Ranking nanobody variants against a YdhG-like protein

The target is a YdhG-like domain-containing protein from Actinomycetes.

Target sequence: MTETNSLNIPGVGAPLRKALQQKGITRLNQLNGANYGEILALHGVGAKGLNRVLGALRKTGGDMEQAPTEAEIASQATSVTVTPGHTGHTSADIKTRPTSLDPQEFCQAVEWPTRRADGLALLDMFNQITGVSPVMWGPTMVGYGQVHYASTSGRHGDWFKIGFSPRKASLTLYGIQGAPHFQHHLASLGKHKLGAGCLYITNLKSTNLHTLRTLIQGAWEAPLTGGPQ

Starting nanobody, numbered sequentially along the chain: EVQLVESGGGLVKPGGSLRLSCAASGFTFSARSMFWFRQAPGKEREFVSAIYKSGIIYYADSVKGRFTISRDNAKNSLYLQMNSLRAEDTAVYYCVTIDVGGGIYRDYWGQGTLVTVSS

Structure prediction before any mutation:
């Protein structure tokens, strides 16, 4: 077996290889003609890792069905979005990376009953609004919409466009401040606190869910360079 | 292939009017939220107006009452009617849309059309 047919590719981690193995794919050429979207949907498979596998496959003359073109992948890799005055998180949050943990399983395992119930409800709400699969970031953040960004200091990183985290005493919502007319909607949201790039609410029972959905939808649909504030 | 082509920019005196157009192709226009942004020399890109796929419309405070966004889904075209133009409206104006298909954020920007407001 030649090294050109191996799934042991630089930048491709064990979770992705294990997901492919469970699908019966242990060699690179077994991906020829496989549907890109179906493979991407497997638990443990992220777009970055899959695009590296796709690149290796293309070097052998193979390809996947309905995969992004080289130009689309290159455009994504060079696309940089800078949110003025805000990176969404502290310096510690910049080190947070996507993981292969299952967001559904994570939310089901949340220790605190109120945050567990509300976390599952947020998972459903975010899934419905976004229409894309969530990814776990670090141990507790459920994120939607992977973004490559550069800070004004020249640092580069990956992050998510919007997301949430069920915490012991609150639910943290990320990226929601990008929603059009954010400050206006806060007046009708219910009890909350603001942090750098995040919104804290105690529970969904005392939160205006229509306002919350409006904020999530607005933030999801807005460009990262910002909409009306 | 997503393409956004702006037109209608030019030189205009303060108080004048211009209408910008954006011809869109390569995606289902009626299913996308559309945006106007602008960038003045030496400044960051700033939001001007949005028309969401739901039909909801937003304006930056600096342009409310002077600018009107509209779309024609049959012609795959986005418009920005700019009235009562001021020197501070001088900028390159961009037609913008976004897509998060496959869970990866992408924005698409036109080449821009220059609007100059000067005596």

All structures and binding effects described here are computed predictions and have not been measured in a laboratory.

Q: What happens when the binder's serine 54, in the CDR2 loop, is changed to aspartate?

A: The mutation is expected to enhance affinity, and it is carried forward in the running best. Ser54 has no consistent contact with the target, while Asp54 just grazes Gln217 on a target helix. A carboxylate may suit this polar neighbor, but so faint a contact does not fully explain the gain.

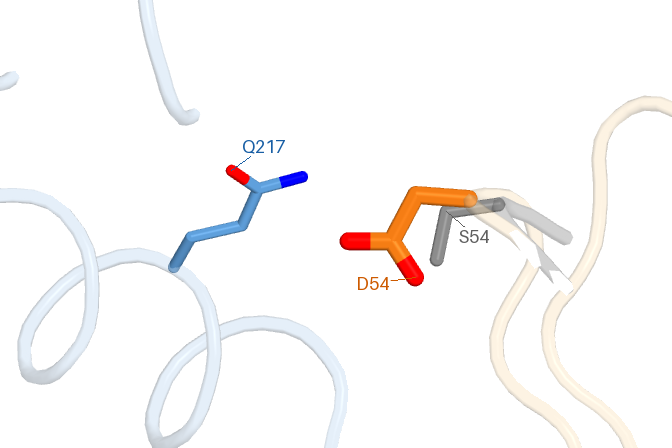
Serine 54 to aspartate beside target Gln217, with the old side chain in gray, the new one in orange and the target in blue. Only one of the repeated predictions is pictured each time, with dashes for its possible hydrogen bonds; the text goes by what most predictions agree on, which may be fewer bonds.

Q: How does isoleucine 98 to leucine, in CDR3, fare?

A: It ranks far worse than the running best. Ile98 rests against the target's Glu221 and Pro223, where a helix gives way to a loop, and with leucine the binder has no reliably predicted placement. The two side chains are equal in size, so the likely problem is shape: leucine branches farther from the backbone and may crowd this spot.

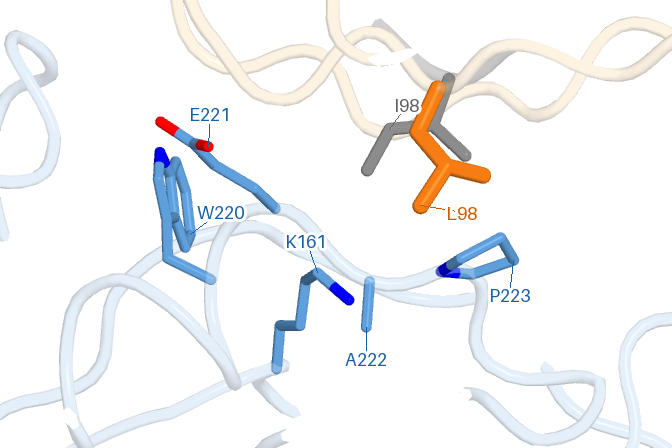
Isoleucine 98 to leucine, overlaid on the earlier pose, near target Trp220, Glu221 and Pro223.

Q: What does lysine 53 to glutamate do in CDR2?

A: This variant is predicted to bind much more weakly. Lys53 lies against the target's Glu221 and forms a salt bridge with it, whereas the glutamate version yields no convincing complex. Reversing the charge probably turns that attraction into repulsion between two acidic groups.

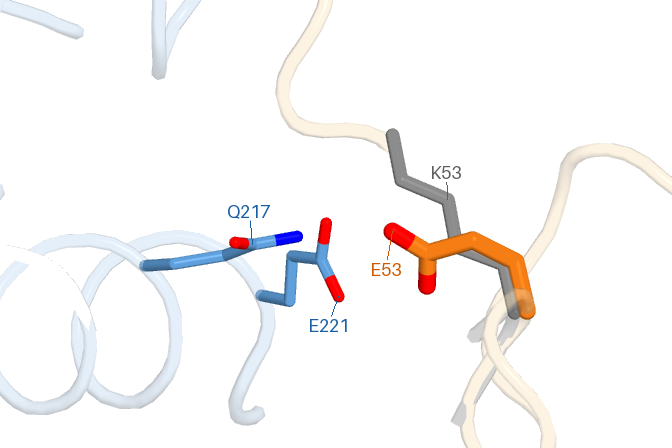
Lysine 53 to glutamate, overlaid on the earlier pose, with target Gln217 and Glu221.

Q: What is the effect of glycine 103 to serine in CDR3?

A: It is computed to be unfavorable, so glycine stays. Gly103 makes a backbone-to-backbone hydrogen bond with Gln146 in a target strand. Serine keeps the bond, but the binder shifts its position. Glycine can adopt backbone angles that are costly for other residues, which may help the loop meet the strand comfortably.

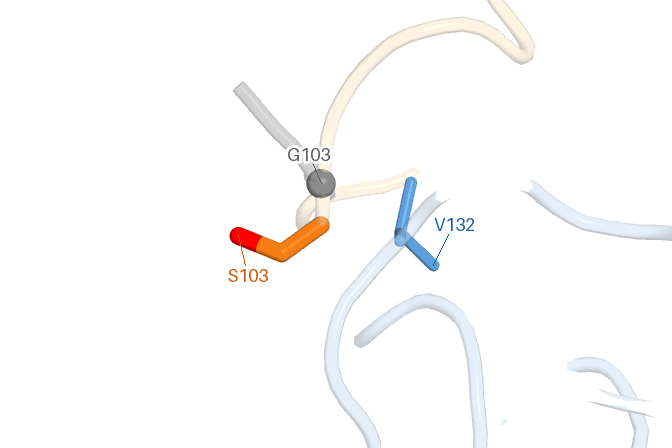
Glycine 103 to serine near target Val132, with the earlier binder overlaid on the new pose.

Q: How does tyrosine 52 to isoleucine, in CDR2, compare with the running best?

A: It ranks worse. Tyr52 lies across Pro180 in a target loop and Gly218 and Glu221 in the target helix. With isoleucine, the binder's placement becomes uncertain. A shorter, branched side chain is still hydrophobic, but it probably cannot span both surfaces as the flat ring does.

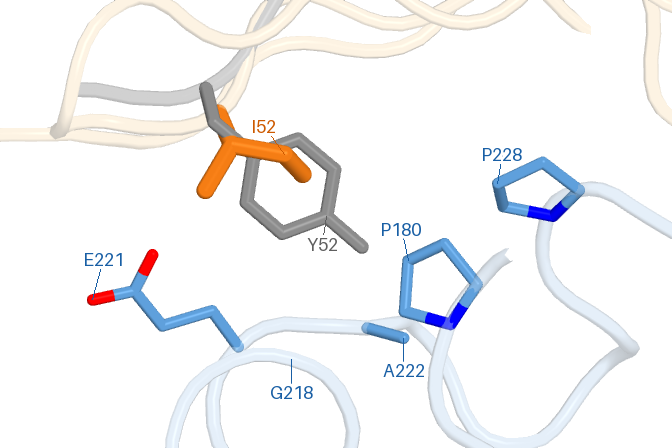
Tyrosine 52 to isoleucine, overlaid on the earlier pose, near target Pro180, Gly218 and Glu221.

Q: And tyrosine 52 to glutamate?

A: This mutation is expected to reduce affinity sharply, and no dependable pose emerges. Glutamate also gives up the ring that covers the target's Pro180 and Gly218, and it would bring a negative charge close to the target's Glu221. That added repulsion may be why it does worse than isoleucine.

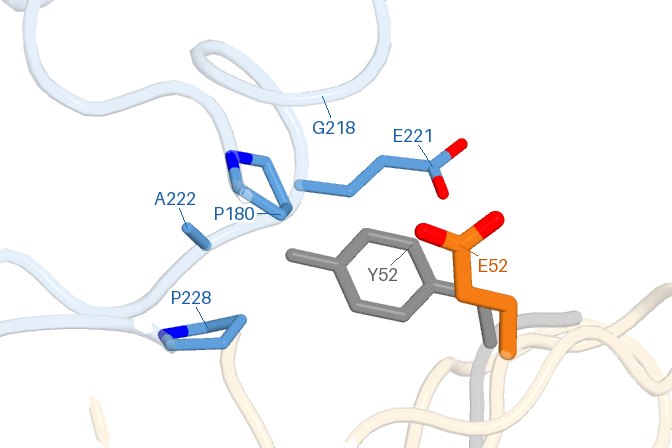
Tyrosine 52 to glutamate, overlaid on the earlier pose, near target Pro180, Gly218 and Glu221.

Q: In CDR1, what comes of changing serine 33 to lysine?

A: The change is predicted to be very harmful. Ser33 hydrogen bonds to the target's Glu221, while the lysine variant cannot be placed with confidence. A positive charge beside a glutamate looks attractive, but serine already reaches this partner, and there may be no room for a much longer side chain.

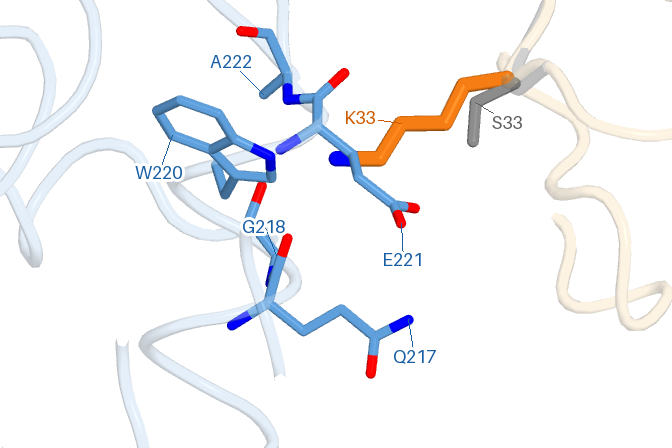
Serine 33 to lysine, overlaid on the earlier pose, near target Gln217, Trp220 and Glu221.

Q: How does isoleucine 98 to serine, in CDR3, fare?

A: It is predicted to bind much more tightly, and Ser98 joins Asp54 in the running best. Isoleucine only leans on the target's Glu221 and Pro223. Serine keeps the proline contact and adds a hydrogen bond to the backbone of Glu221. The binder shifts, so that its Ser33 now also nestles against Glu221, while its framework residue Phe47 leaves the target's Gly227 and Pro228. Taken with the leucine trial, this suggests a tight site that suits a small side chain able to satisfy a polar backbone group.

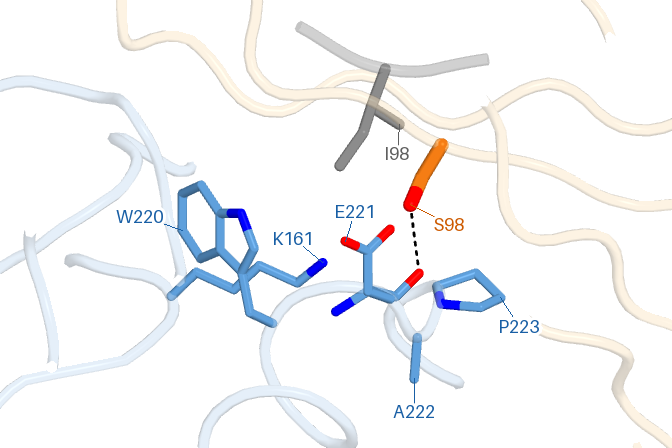
Isoleucine 98 to serine near target Trp220, Glu221 and Pro223.

Q: What does valine 100 to threonine do in the same loop?

A: It ranks far worse than the running best. Both side chains sit against Trp220 of the target helix, but with threonine the binder moves. Its Ser98 loses both the bond to target Glu221 and the contact with target Pro223, and its Tyr105 also leaves that proline. The binder's Asp107 instead meets Pro223 and hydrogen bonds to the backbone of target Leu224, apparently without making up the loss. Swapping a methyl for a hydroxyl beside the tryptophan ring may be enough to unsettle the loop.

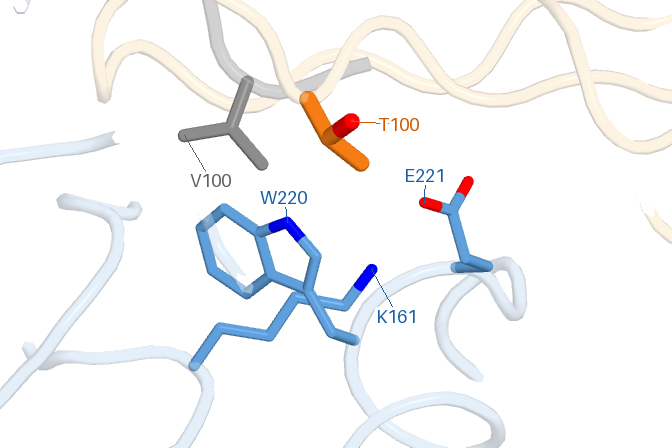
Valine 100 to threonine near target Lys161, Trp220 and Glu221, with the earlier binder overlaid on the new pose.

Q: What about valine 96 to phenylalanine, at the base of CDR3?

A: This is computed to be strongly unfavorable. Val96 touches the target's Pro223, and the phenylalanine variant gives no trustworthy pose. Several binder side chains already surround that proline, so a large ring probably overfills the space.

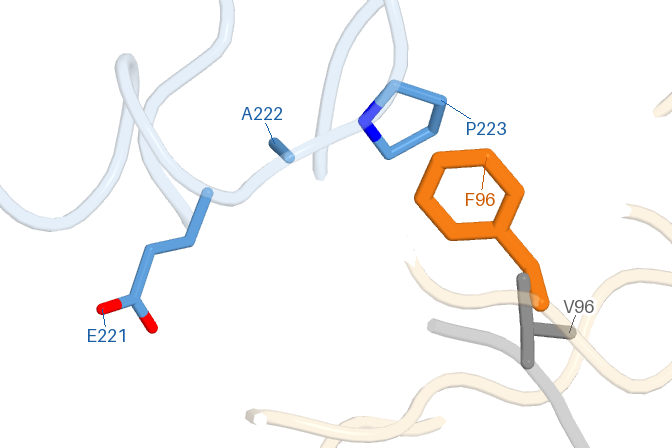
Valine 96 to phenylalanine with target Glu221, Ala222 and Pro223.

Q: How does the binder respond to glycine 103 to proline in CDR3?

A: It is predicted to bind far more weakly. The backbone of Gly103 pairs with that of the target's Gln146, but with proline no clear binding arrangement appears. Proline restricts the backbone and has no amide hydrogen to donate. Together with the milder loss for serine, this points to a need for glycine's flexibility.

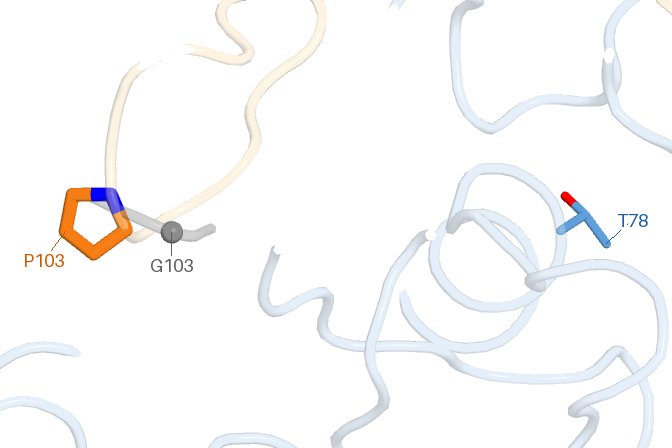
Glycine 103 to proline near target Thr78.

Q: What follows from changing aspartate 54 to threonine in CDR2?

A: The variant ranks far worse, so aspartate remains. The light touch between Asp54 and the target's Gln217 disappears, and threonine finds no lasting partner. Aspartate outranks both serine and threonine here, which hints that its charge matters, although the contacts do not account for an effect this large.

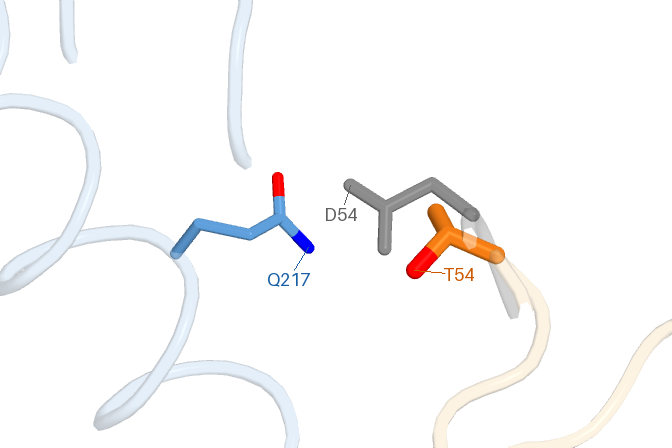
Aspartate 54 to threonine beside target Gln217.

Q: What is the outcome of isoleucine 104 to serine in CDR3?

A: It is expected to reduce affinity greatly. Ile104 only brushes the target's Gln146, and serine is similarly peripheral, skimming target Val80 and Gln146. The larger changes lie elsewhere. The binder's Ser98 lets go of target Glu221 and Pro223, and its Ser33 no longer fits closely against Glu221, while its Asp107 picks up Pro223 and the backbone of target Leu224. The resemblance to the trial at position 100 suggests that Ile104 helps hold CDR3 in shape.

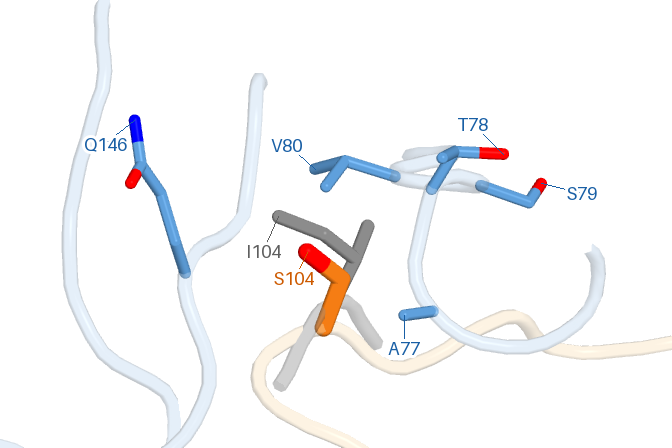
Isoleucine 104 to serine near target Thr78, Val80 and Gln146, with the earlier binder overlaid on the new pose.

Q: How does arginine 106 to lysine, also in CDR3, fare?

A: It is predicted to be harmless, ranking about the same, and the running best keeps arginine. Neither residue holds a steady contact with the target, and both are positively charged, which may explain the tolerance. The hydrogen bond from the binder's Ser33 to target Glu221 drops out, with no evident cost in this variant.

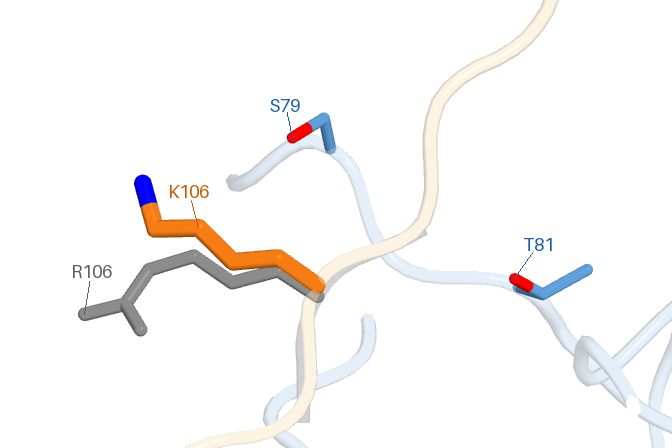
Arginine 106 to lysine near target Ser79 and Thr81.

Q: What does phenylalanine 35 to tyrosine do in CDR1?

A: The mutation is computed to be highly unfavorable. Phe35 presses against the target's Glu221, Ala222 and Pro223, whereas tyrosine leaves the complex poorly defined. The only addition is a hydroxyl, which may clash or become buried without a hydrogen-bonding partner.

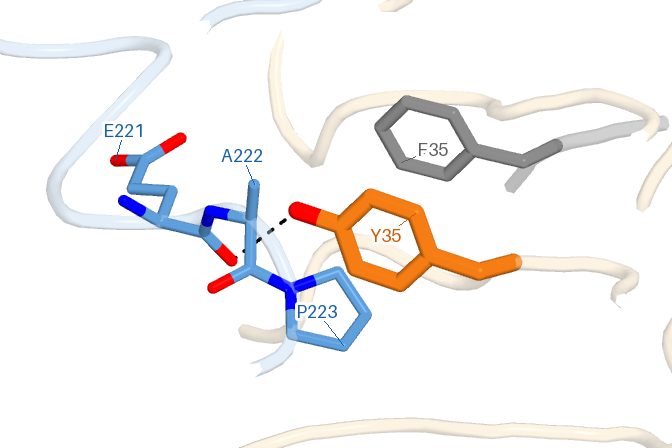
Phenylalanine 35 to tyrosine with target Glu221, Ala222 and Pro223.

Q: What is the effect of tyrosine 105 to aspartate in CDR3?

A: It ranks far worse than the running best. Tyr105 pairs its backbone with that of target Gln146, lies against the target's Val147, Lys161, Pro223 and Leu224, and hydrogen bonds to the backbone of Leu224. The aspartate variant has no credible predicted pose. Although its charge could in principle suit Lys161, aspartate is probably too short and polar to replace a ring that bridges the target's strand and loop.

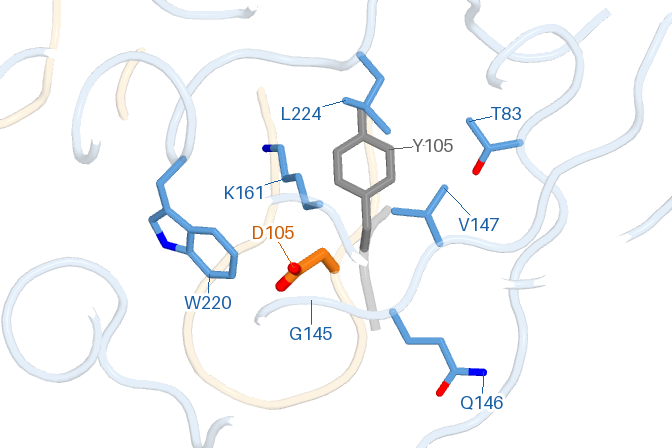
Tyrosine 105 to aspartate, overlaid on the earlier pose, near target Gln146, Val147, Lys161 and Leu224.

The best design overall carries two mutations, serine 54 to aspartate and isoleucine 98 to serine. It ranks far better than the starting nanobody, and its interface is predicted with moderate confidence.

Final sequence: EVQLVESGGGLVKPGGSLRLSCAASGFTFSARSMFWFRQAPGKEREFVSAIYKDGIIYYADSVKGRFTISRDNAKNSLYLQMNSLRAEDTAVYYCVTSDVGGGIYRDYWGQGTLVTVSS

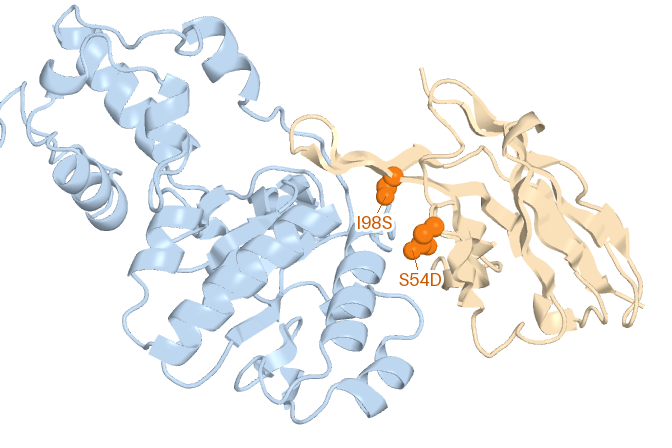
The whole final complex, with the target in pale blue, the binder in pale orange and the side chains of binder Asp54 and Ser98 as orange spheres.

The predictions favor a binder that closely surrounds the target's Glu221 and Pro223. Around the glutamate, they favor a salt bridge from the binder's Lys53 and small hydrogen-bonding side chains at positions 33 and 98, with Ser98 giving the largest predicted gain. The binder's Phe35 and Val96 supply a snug nonpolar surface for the proline, and its Val100 does the same for target Trp220.

On either side of this center, the predictions favor aromatic rings on the binder: Tyr52 reaching to target Pro180, and Tyr105 linking the target's Gln146 strand to its Leu224 loop. They also prefer a flexible glycine at binder position 103, along with aspartate at 54 and isoleucine at 104, even though these last two hardly meet the target.

The changes to avoid, by these predictions, are acidic residues at binder positions 52, 53 and 105, extra bulk at 33, 35, 96 and 98, polar replacements at 100 and 104, and a stiffer backbone at 103. Even swaps that look conservative, such as adding one hydroxyl to Phe35, can carry a large predicted cost.